The target is a DUF6968 domain-containing protein from Pseudomonadota, or possibly one domain of it.

Target sequence: MSTEQDDFQVSLERRLKVQRNPDSIVDIIIQIGYPKWTEPDIEARCPVAIRGDLGRVSDIAGIDPIDAMKNALTFVETYLKQKDSQTKVLWPDGESYF

Starting nanobody, numbered sequentially along its chain: QVQLVESGGGLVQAGASLRLSCAASGSIFTNPMLFSGWYRQAPGKQRELVAAIRIRDGIANYADSVKGRFTISRDRAKNMVYLQMNSLKPEDTAVYYCNFKSYRGGRWEESWGQGTQVTVSS

The two are predicted to dock like this:
């Protein structure tokens, strides 16, 4: 995976914060791209990035574009839940995300 | 890291059948976001996806060039994915690779086998 060319057209975005300890709060941005067939009628992919954190990840696979988007959203929620168990994921106003 | 081992390749005559197997290490088949596929690569050509399957429920898609001749399937209890190849043609000659795509350990990952050779003589 190359990170130097990691732009994609963003379809959905959510801004959050991560508090690693009382003195370390950083911004992250969840970005979901447009799902599309990458192998016509066989497989689709959906771009995902967690800017300020995981960065751009491998495009998320699905058996069609809707499935790829569903899997992308599931990936993000699962990742954030795991991150919240180790640090604190917050809305921009400081309220707990979970 | 998931390890994948393909088997079942060989040299056959046109019109014959072969069944490829892909054994996966670990308990990855319990992952609800697990996808697998068979790719093939002939000399001098790009690797192409010929069949894909969503492991959770077995829904599968195929390239036009193999529809009606190839069937991808999985056995969740044995951690296996299969490609049944019928009515083989010389143009099916390639190295066949199995691939798995999953969310694991907080990341979206892909894993590949080393491939198995299929040669179809006329």
């Amino acid at each position: 995976m190359s990170t130097e060319q990691d732009d994609f057209q963003v379809s959905l975005e959510r801004r959050l914060k991560v508090q690693r300890n009382p003195d370390s709060i950083v911004d992250i941005i969840i970005q979901i791209g447009y799902p599309k067939w990458t192998e016509p009628d066989i497989e689709a992919r959906c771009p995902v990035a967690i800017r300020g954190d995981l960065g751009r990840v491998s495009d998320i696979a699905g058996i069609d574009p809707i499935d790829a988007m569903k899997n992308a959203l599931t990936f993000v929620e699962t990742y954030l839940k795991q991150k919240d168990s180790q640090t604190k994921v917050l809305w921009p106003d400081g309220e707990s995300y979970f | 890291q998931v390890q994948l081992v393909e088997s079942g390749g060989g040299l056959v005559q046109a019109g014959a059948s072969l069944r490829l197997s892909c054994a996966a290490s670990g308990s990855i088949f319990t992952n609800p976001m697990l996808f697998s596929g068979w790719y093939r690569q002939a000399p001098g050509k790009q690797r192409e996806l010929v069949a894909a399957i969503r492991i959770r429920d077995g829904i599968a898609n195929y390239a036009d060039s193999v529809k009606g001749r190839f069937t991808i399937s999985r056995d969740r209890a044995k951690n296996m994915v299969y490609l049944q190849m019928n009515s083989l043609k010389p143009e099916d000659t390639a190295v066949y690779y199995c691939n798995f795509k999953s969310y694991r350990g907080g990341r979206w990952e892909e894993s590949w086998g080393q491939g198995t050779q299929v040669t179809v003589s006329s």

All structures and outcomes described here are model predictions, and none comes from an experiment.

## Variant 1: position 31

What does N31D, which adds a negative charge to the binder's CDR1, do to the starting design?

Result: It ranks better and becomes the reference for comparison. Neither Asn31 nor Asp31 keeps steady contact with the target. Elsewhere, the binder's Asn61 gains packing against target Ile63 while its Arg54 loses it, but this exchange does not clearly explain the improvement.

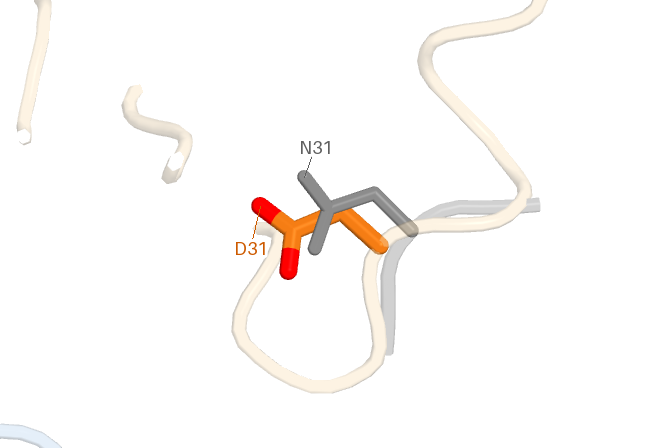
N31D has no target residue near enough to draw; in the close-ups, old side chains are gray, new ones orange and target residues blue. Each close-up shows one of several predicted models, with close polar atoms joined by dashes; a bond that most other predictions lack is treated as absent in the text.

## Variant 2: positions 107 and 108

How does CDR3 respond to R107L together with W108Y?

Result: The pair is expected to help, and both join the reference. Position 107 only grazes target Leu54 and Phe75, before and after. Tyr108 keeps tryptophan's packing against target Ser58, Ile60 and Phe75, adds Asp59, and hydrogen-bonds to the backbone of Ala61 instead of Asp59. Packing against Ala61 passes to the binder's Phe35. The smaller ring may suit this loop and strand, though either replacement could be responsible.

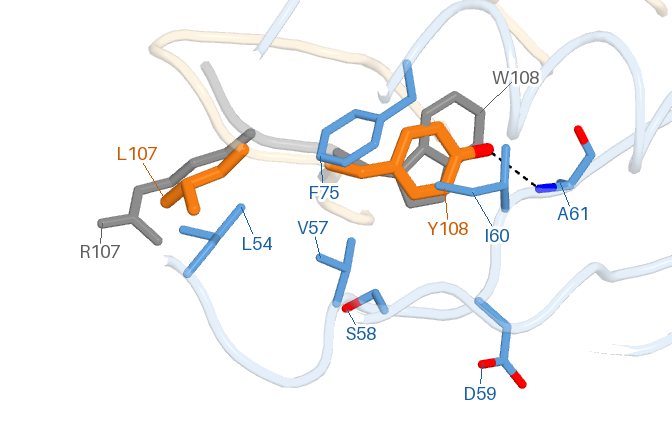
W108Y and R107L with target Leu54, Ser58, Asp59, Ile60, Ala61 and Phe75.

## Variant 3: positions 35 and 61

What happens with F35L in CDR1 and N61S in CDR2?

Result: This variant ranks worse. The binder's Phe35 lies against target Glu43, Ala61, Gly62 and Ile63, and leucine no longer reaches Ile63. The binder's Asn61 hydrogen-bonds to the backbone of target Ile42 and Ile63, whereas serine keeps only the Ile42 bond and loses packing against Asp41. Either shortening could account for the decline.

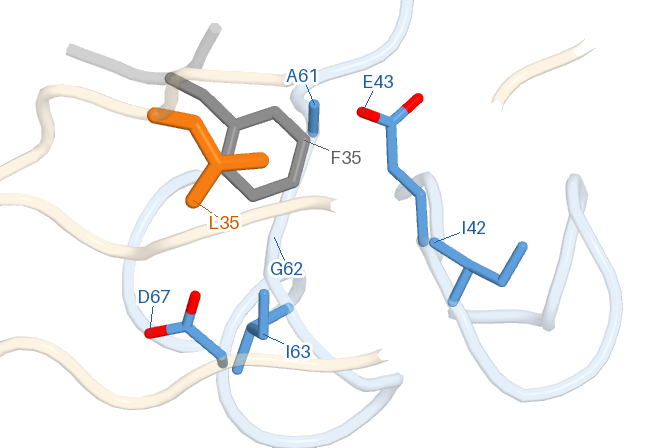
F35L with target Glu43, Ala61, Gly62 and Ile63.

## Variant 4: position 61

What about N61L in CDR2 on its own?

Result: It is expected to hurt badly, and the binder can no longer be placed reliably on the target. Leucine is close to asparagine in size, but its side chain cannot form hydrogen bonds. The binder's links to the backbone of target Ile42 and Ile63 therefore probably matter more than simply filling the space.

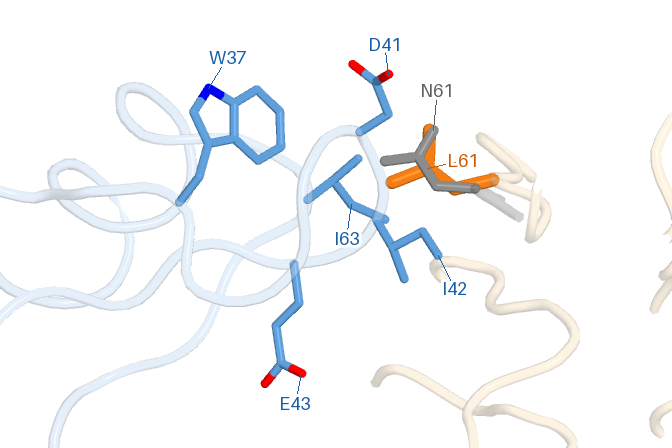
N61L with target Asp41, Ile42 and Ile63.

## Variant 5: positions 35 and 54

How does F35H in CDR1 fare alongside R54G in CDR2?

Result: The combination ranks worse. His35 keeps packing against target Ala61, Gly62 and Ile63 and hydrogen-bonds to Glu43. Gly54 gives up arginine's salt bridge to target Asp67. The binder's Asp57 gains a salt bridge to target Lys70, but also comes near the like-charged Asp67. Losing the arginine is a plausible cause, although histidine may contribute.

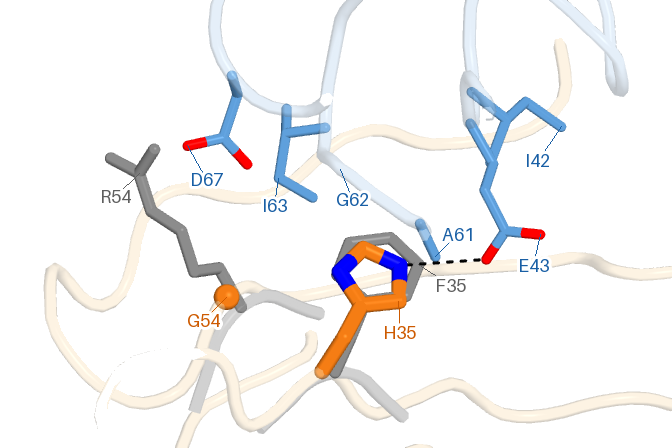
F35H and R54G with target Glu43, Ala61, Gly62, Ile63 and Asp67.

## Variant 6: position 52

What is the effect of A52G, which removes one methyl group from CDR2?

Result: The design ranks far worse. Both residues merely brush target Ile42 and Ile63, so direct contacts explain little. Farther away, the binder's Phe35 loses packing against target Ala61, and its Lys101 against target Arg45. Glycine's flexibility may loosen the structure that supports these side chains.

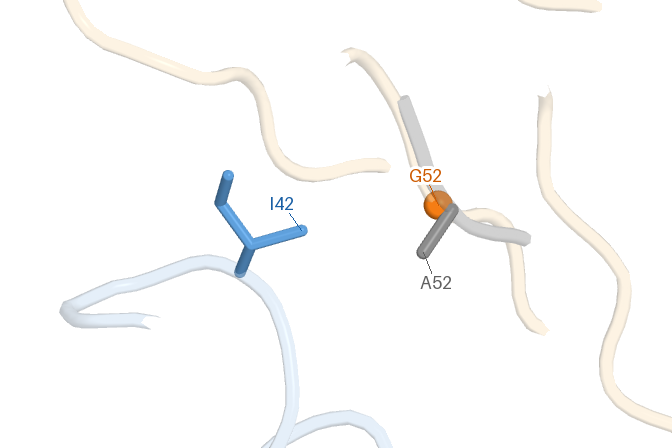
A52G beside target Ile42.

## Variant 7: positions 60 and 108

What comes of combining A60I in CDR2 with Y108F in CDR3?

Result: A large drop in rank follows, with the binding arrangement left uncertain. The binder's Ala60 has only marginal contact with target Ile63, and a bulkier residue might disturb its neighbor, Asn61. Phe108 lacks tyrosine's hydroxyl, the likely link to the backbone of target Ala61. The two effects cannot be separated here.

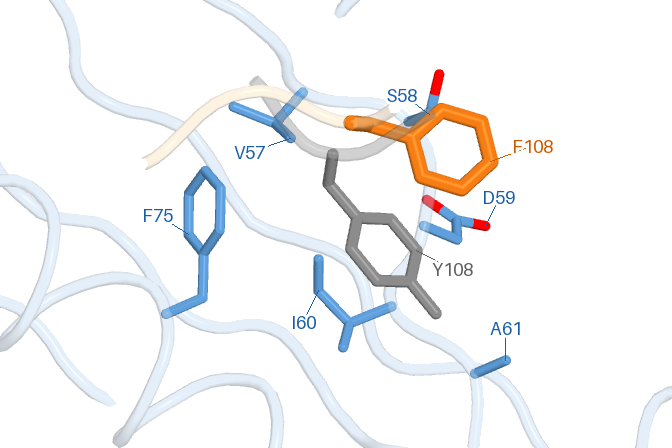
Y108F with target Ser58, Asp59, Ile60, Ala61 and Phe75.

## Variant 8: positions 35 and 108

What if F35N in CDR1 accompanies Y108W, a return to the original CDR3 residue?

Result: The variant ranks about the same, so the reference stays. Asn35 only skims target Ala61, Gly62 and Ile63, where phenylalanine packs closely. Trp108 again packs against target Ser58, Ile60, Ala61 and Phe75 and hydrogen-bonds to the Asp59 backbone. An aromatic ring at 35 seems dispensable, at least with tryptophan at 108.

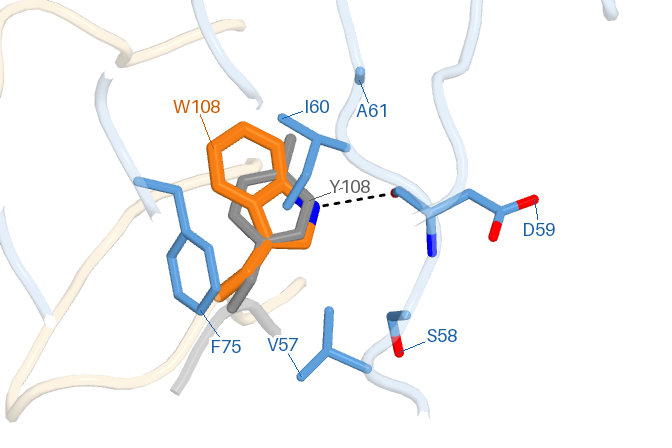
Y108W with target Ser58, Asp59, Ile60, Ala61 and Phe75.

## Variant 9: position 103

How does Y103D in CDR3 compare with the reference?

Result: It ranks far worse. The binder's Tyr103 rests on a target helix, packing against Phe75 and Thr78 and hydrogen-bonding to Gln82. Aspartate keeps only the Phe75 contact. It also puts a negative charge against a nonpolar ring, where shedding water is likely to be costly.

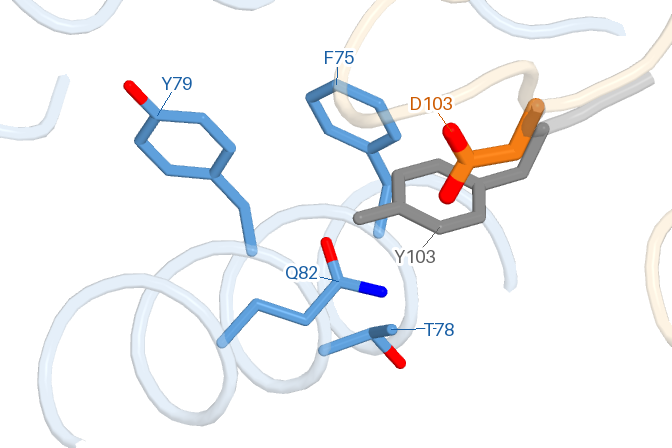
Y103D with target Phe75, Thr78 and Gln82.

## Variant 10: position 54

What does R54Y do in CDR2?

Result: It is expected to hurt greatly, and no dependable model of the complex emerges. The binder's Arg54 packs against target Asp67, on a helix, and forms a salt bridge with it. Tyrosine is neutral and more rigid. Together with the glycine variant, this suggests that the site favors a long, positive side chain.

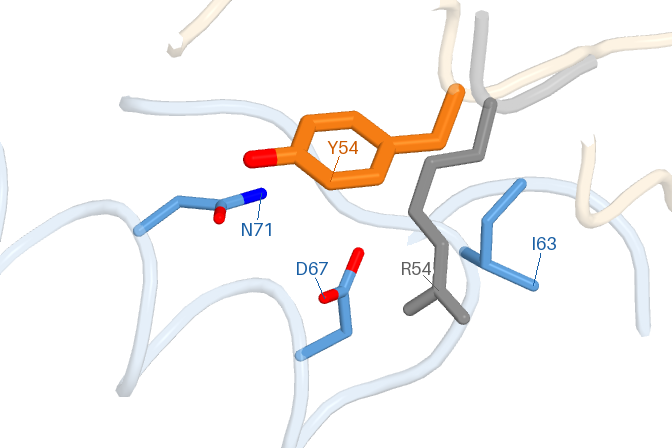
R54Y with target Ile63, Asp67 and Asn71.

## Variant 11: positions 52 and 108

Where do A52S in CDR2 and Y108H in CDR3 leave the design?

Result: It ranks far worse, with the binder's placement unresolved. Serine adds polarity at a position that lightly contacts the nonpolar target residues Ile42 and Ile63. Histidine is shorter than tyrosine and may not reach the backbone of target Ala61. Either could be the cause.

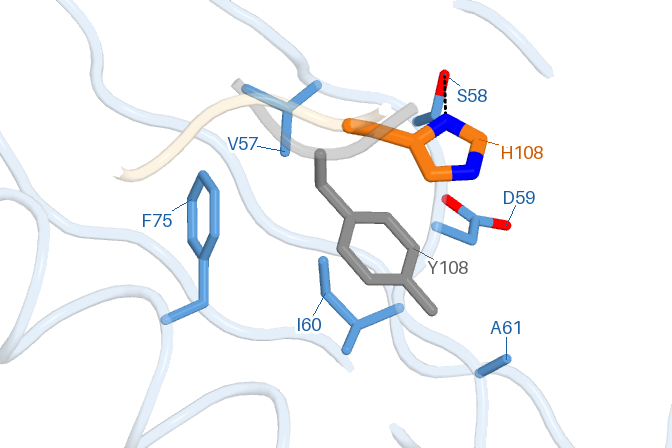
Y108H with target Ser58, Asp59, Ile60, Ala61 and Phe75.

## Variant 12: position 103

How does the design fare with Y103A in CDR3?

Result: Alanine is expected to help and enters the reference. Like aspartate, it packs against target Phe75 and gives up tyrosine's contacts with Thr78 and Gln82. Those contacts thus appear dispensable, and aspartate's problem was probably its charge. Why alanine surpasses tyrosine is not evident from the contacts.

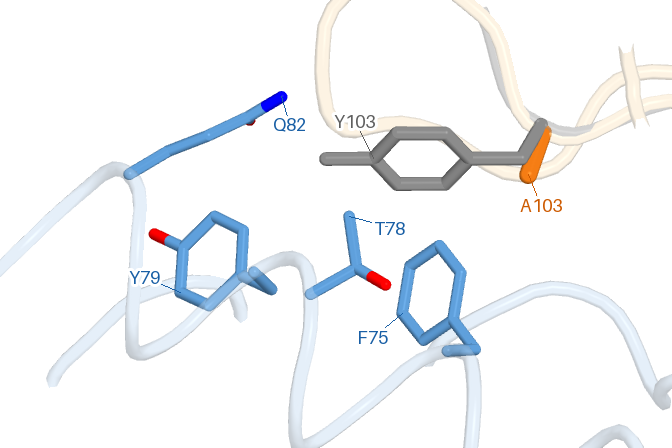
Y103A with target Phe75, Thr78 and Gln82.

## Variant 13: position 101

What happens when K101Q removes a positive charge from CDR3?

Result: The variant ranks far worse. The binder's Lys101 forms a salt bridge with target Glu43 and packs against Ala61 and Arg45, despite sharing the latter's charge. Glutamine hydrogen-bonds to both Glu43 and Arg45 but loses that packing, and the binder's Tyr108 loses its contact with target Asp59. The salt bridge and packing apparently outweigh the nearby repulsion.

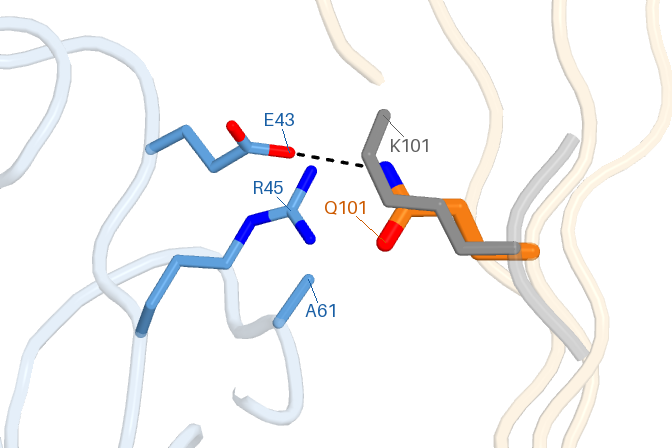
K101Q with target Glu43, Arg45 and Ala61.

## Variant 14: positions 35 and 108

What is the outcome of F35Q in CDR1 with Y108L in CDR3?

Result: Together they are expected to hurt. Gln35 loses packing against target Ala61 but hydrogen-bonds to Glu43 and the Ile63 backbone. Leu108 retains only target Ser58, losing Asp59, Ile60 and the backbone bond to Ala61. The binder's Ala103 also leaves target Phe75. The weakened CDR3 contact is the likelier cause, though it is not tested alone.

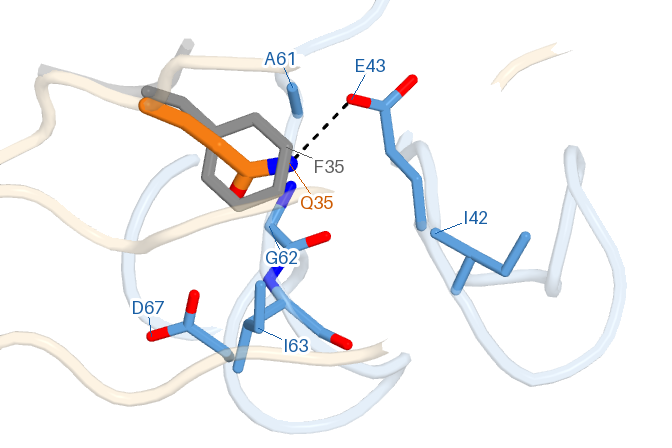
F35Q with target Glu43, Ala61, Gly62 and Ile63.

## Variant 15: positions 35 and 102

How do F35I in CDR1 and S102Y in CDR3 perform together?

Result: They rank better, and both are carried forward. Ile35 packs against target Ala61 and Gly62, without phenylalanine's contacts to Glu43 and Ile63. Position 102 has no lasting target contact as serine or tyrosine. The contacts do not explain the gain, which might come from either residue steadying the binder's own structure.

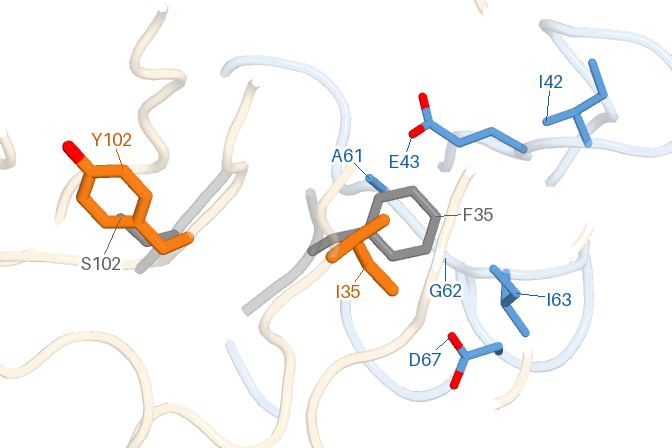
F35I and S102Y with target Glu43, Ala61, Gly62 and Ile63.

## Variant 16: positions 103 and 110

What do A103T and E110D, both in CDR3, change?

Result: The design ranks worse. Thr103 still packs against target Phe75, and Asp110 keeps glutamate's salt bridge to target Arg45, so no lost contact explains it. Threonine may be too polar beside the ring, or the shorter acid may strain to reach its partner.

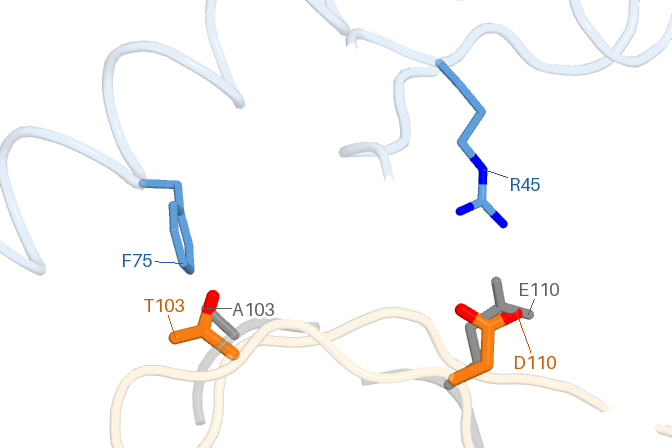
A103T and E110D with target Phe75 and Arg45.

## Variant 17: positions 108 and 110

What follows when Y108K and E110R place two positive residues in CDR3?

Result: The pair is expected to hurt substantially. Neither new residue holds a steady target contact. Gone are Tyr108's packing and backbone bond, along with Glu110's salt bridge to target Arg45, which arginine would tend to repel. The binder's Glu109 takes over that bridge, and packing against target Ile63 shifts from its Ile59 to its Asn61, but these changes apparently do not compensate.

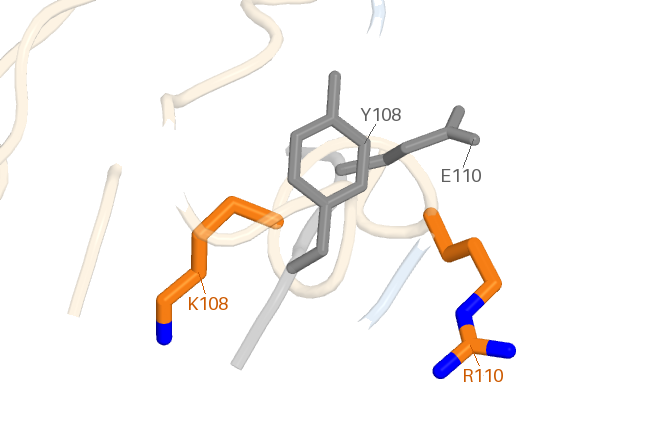
Y108K and E110R, with the old binder laid onto the new pose and no target residue near enough to draw.

## Variant 18: positions 35 and 53

How does I35P in CDR1 combine with I53L in CDR2?

Result: This variant ranks worse and is not kept. Pro35 retains target Ala61 and Gly62 and adds Glu43, while position 53 still only brushes Ile63. Around them, the binder's Met33 trades packing against target Asn71 for a backbone hydrogen bond, and its Leu34 picks up that packing. The binder's Arg54 and Lys101 lose packing against target Ile63 and Glu43, respectively. Proline may reshape CDR1, though leucine could contribute too.

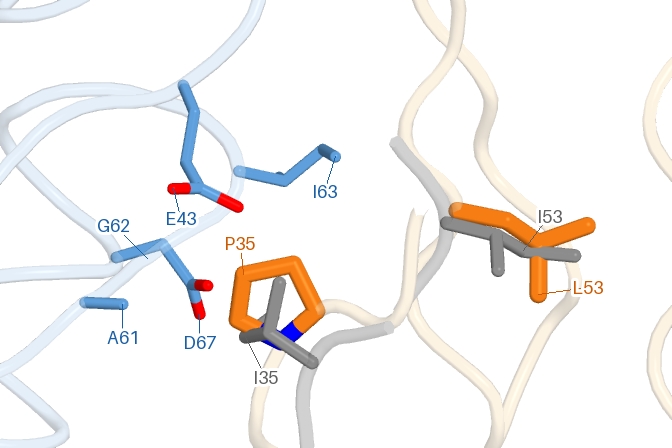
I35P and I53L with target Glu43, Ala61, Gly62 and Ile63.

## What this target wants from a binder

The best design is variant 15, which carries N31D, F35I, S102Y, Y103A, R107L and W108Y. It ranks far better than the start, and its interface is predicted with confidence.

Final sequence: QVQLVESGGGLVQAGASLRLSCAASGSIFTDPMLISGWYRQAPGKQRELVAAIRIRDGIANYADSVKGRFTISRDRAKNMVYLQMNSLKPEDTAVYYCNFKYARGGLYEESWGQGTQVTVSS

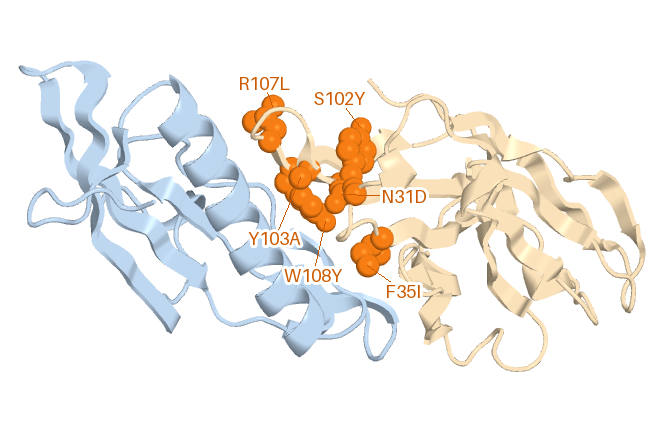
The final complex, with the target pale blue, the binder pale orange and side chains that differ from the start as orange spheres.

The predictions favor three charge pairs: binder Arg54 with target Asp67, binder Lys101 with target Glu43, and binder Glu110 with target Arg45. The first two are supported by single replacements, the third only by combined ones.

They also favor side chains that hydrogen-bond to the target's backbone. The binder's Asn61 does this at target Ile42 and Ile63. Position 108 appears to need a large aromatic residue with a hydrogen-bond donor, tyrosine or tryptophan, lying along target Ser58 to Ala61.

Modest nonpolar residues suit the other tested contacts: binder Ile35 against target Ala61 and Gly62, and binder Ala103 against target Phe75. The binder's Met33, Leu49 and Ile59 add packing against target Asn71, Ile42 and Ile63, respectively, but are never varied.

The modelled outcomes argue against aspartate at binder position 103, glycine at 52, leucine at 61, and neutral replacements at 54 or 101. They also caution against choosing by contacts alone, since both Y103A and the variant carrying F35I rank better while giving some up.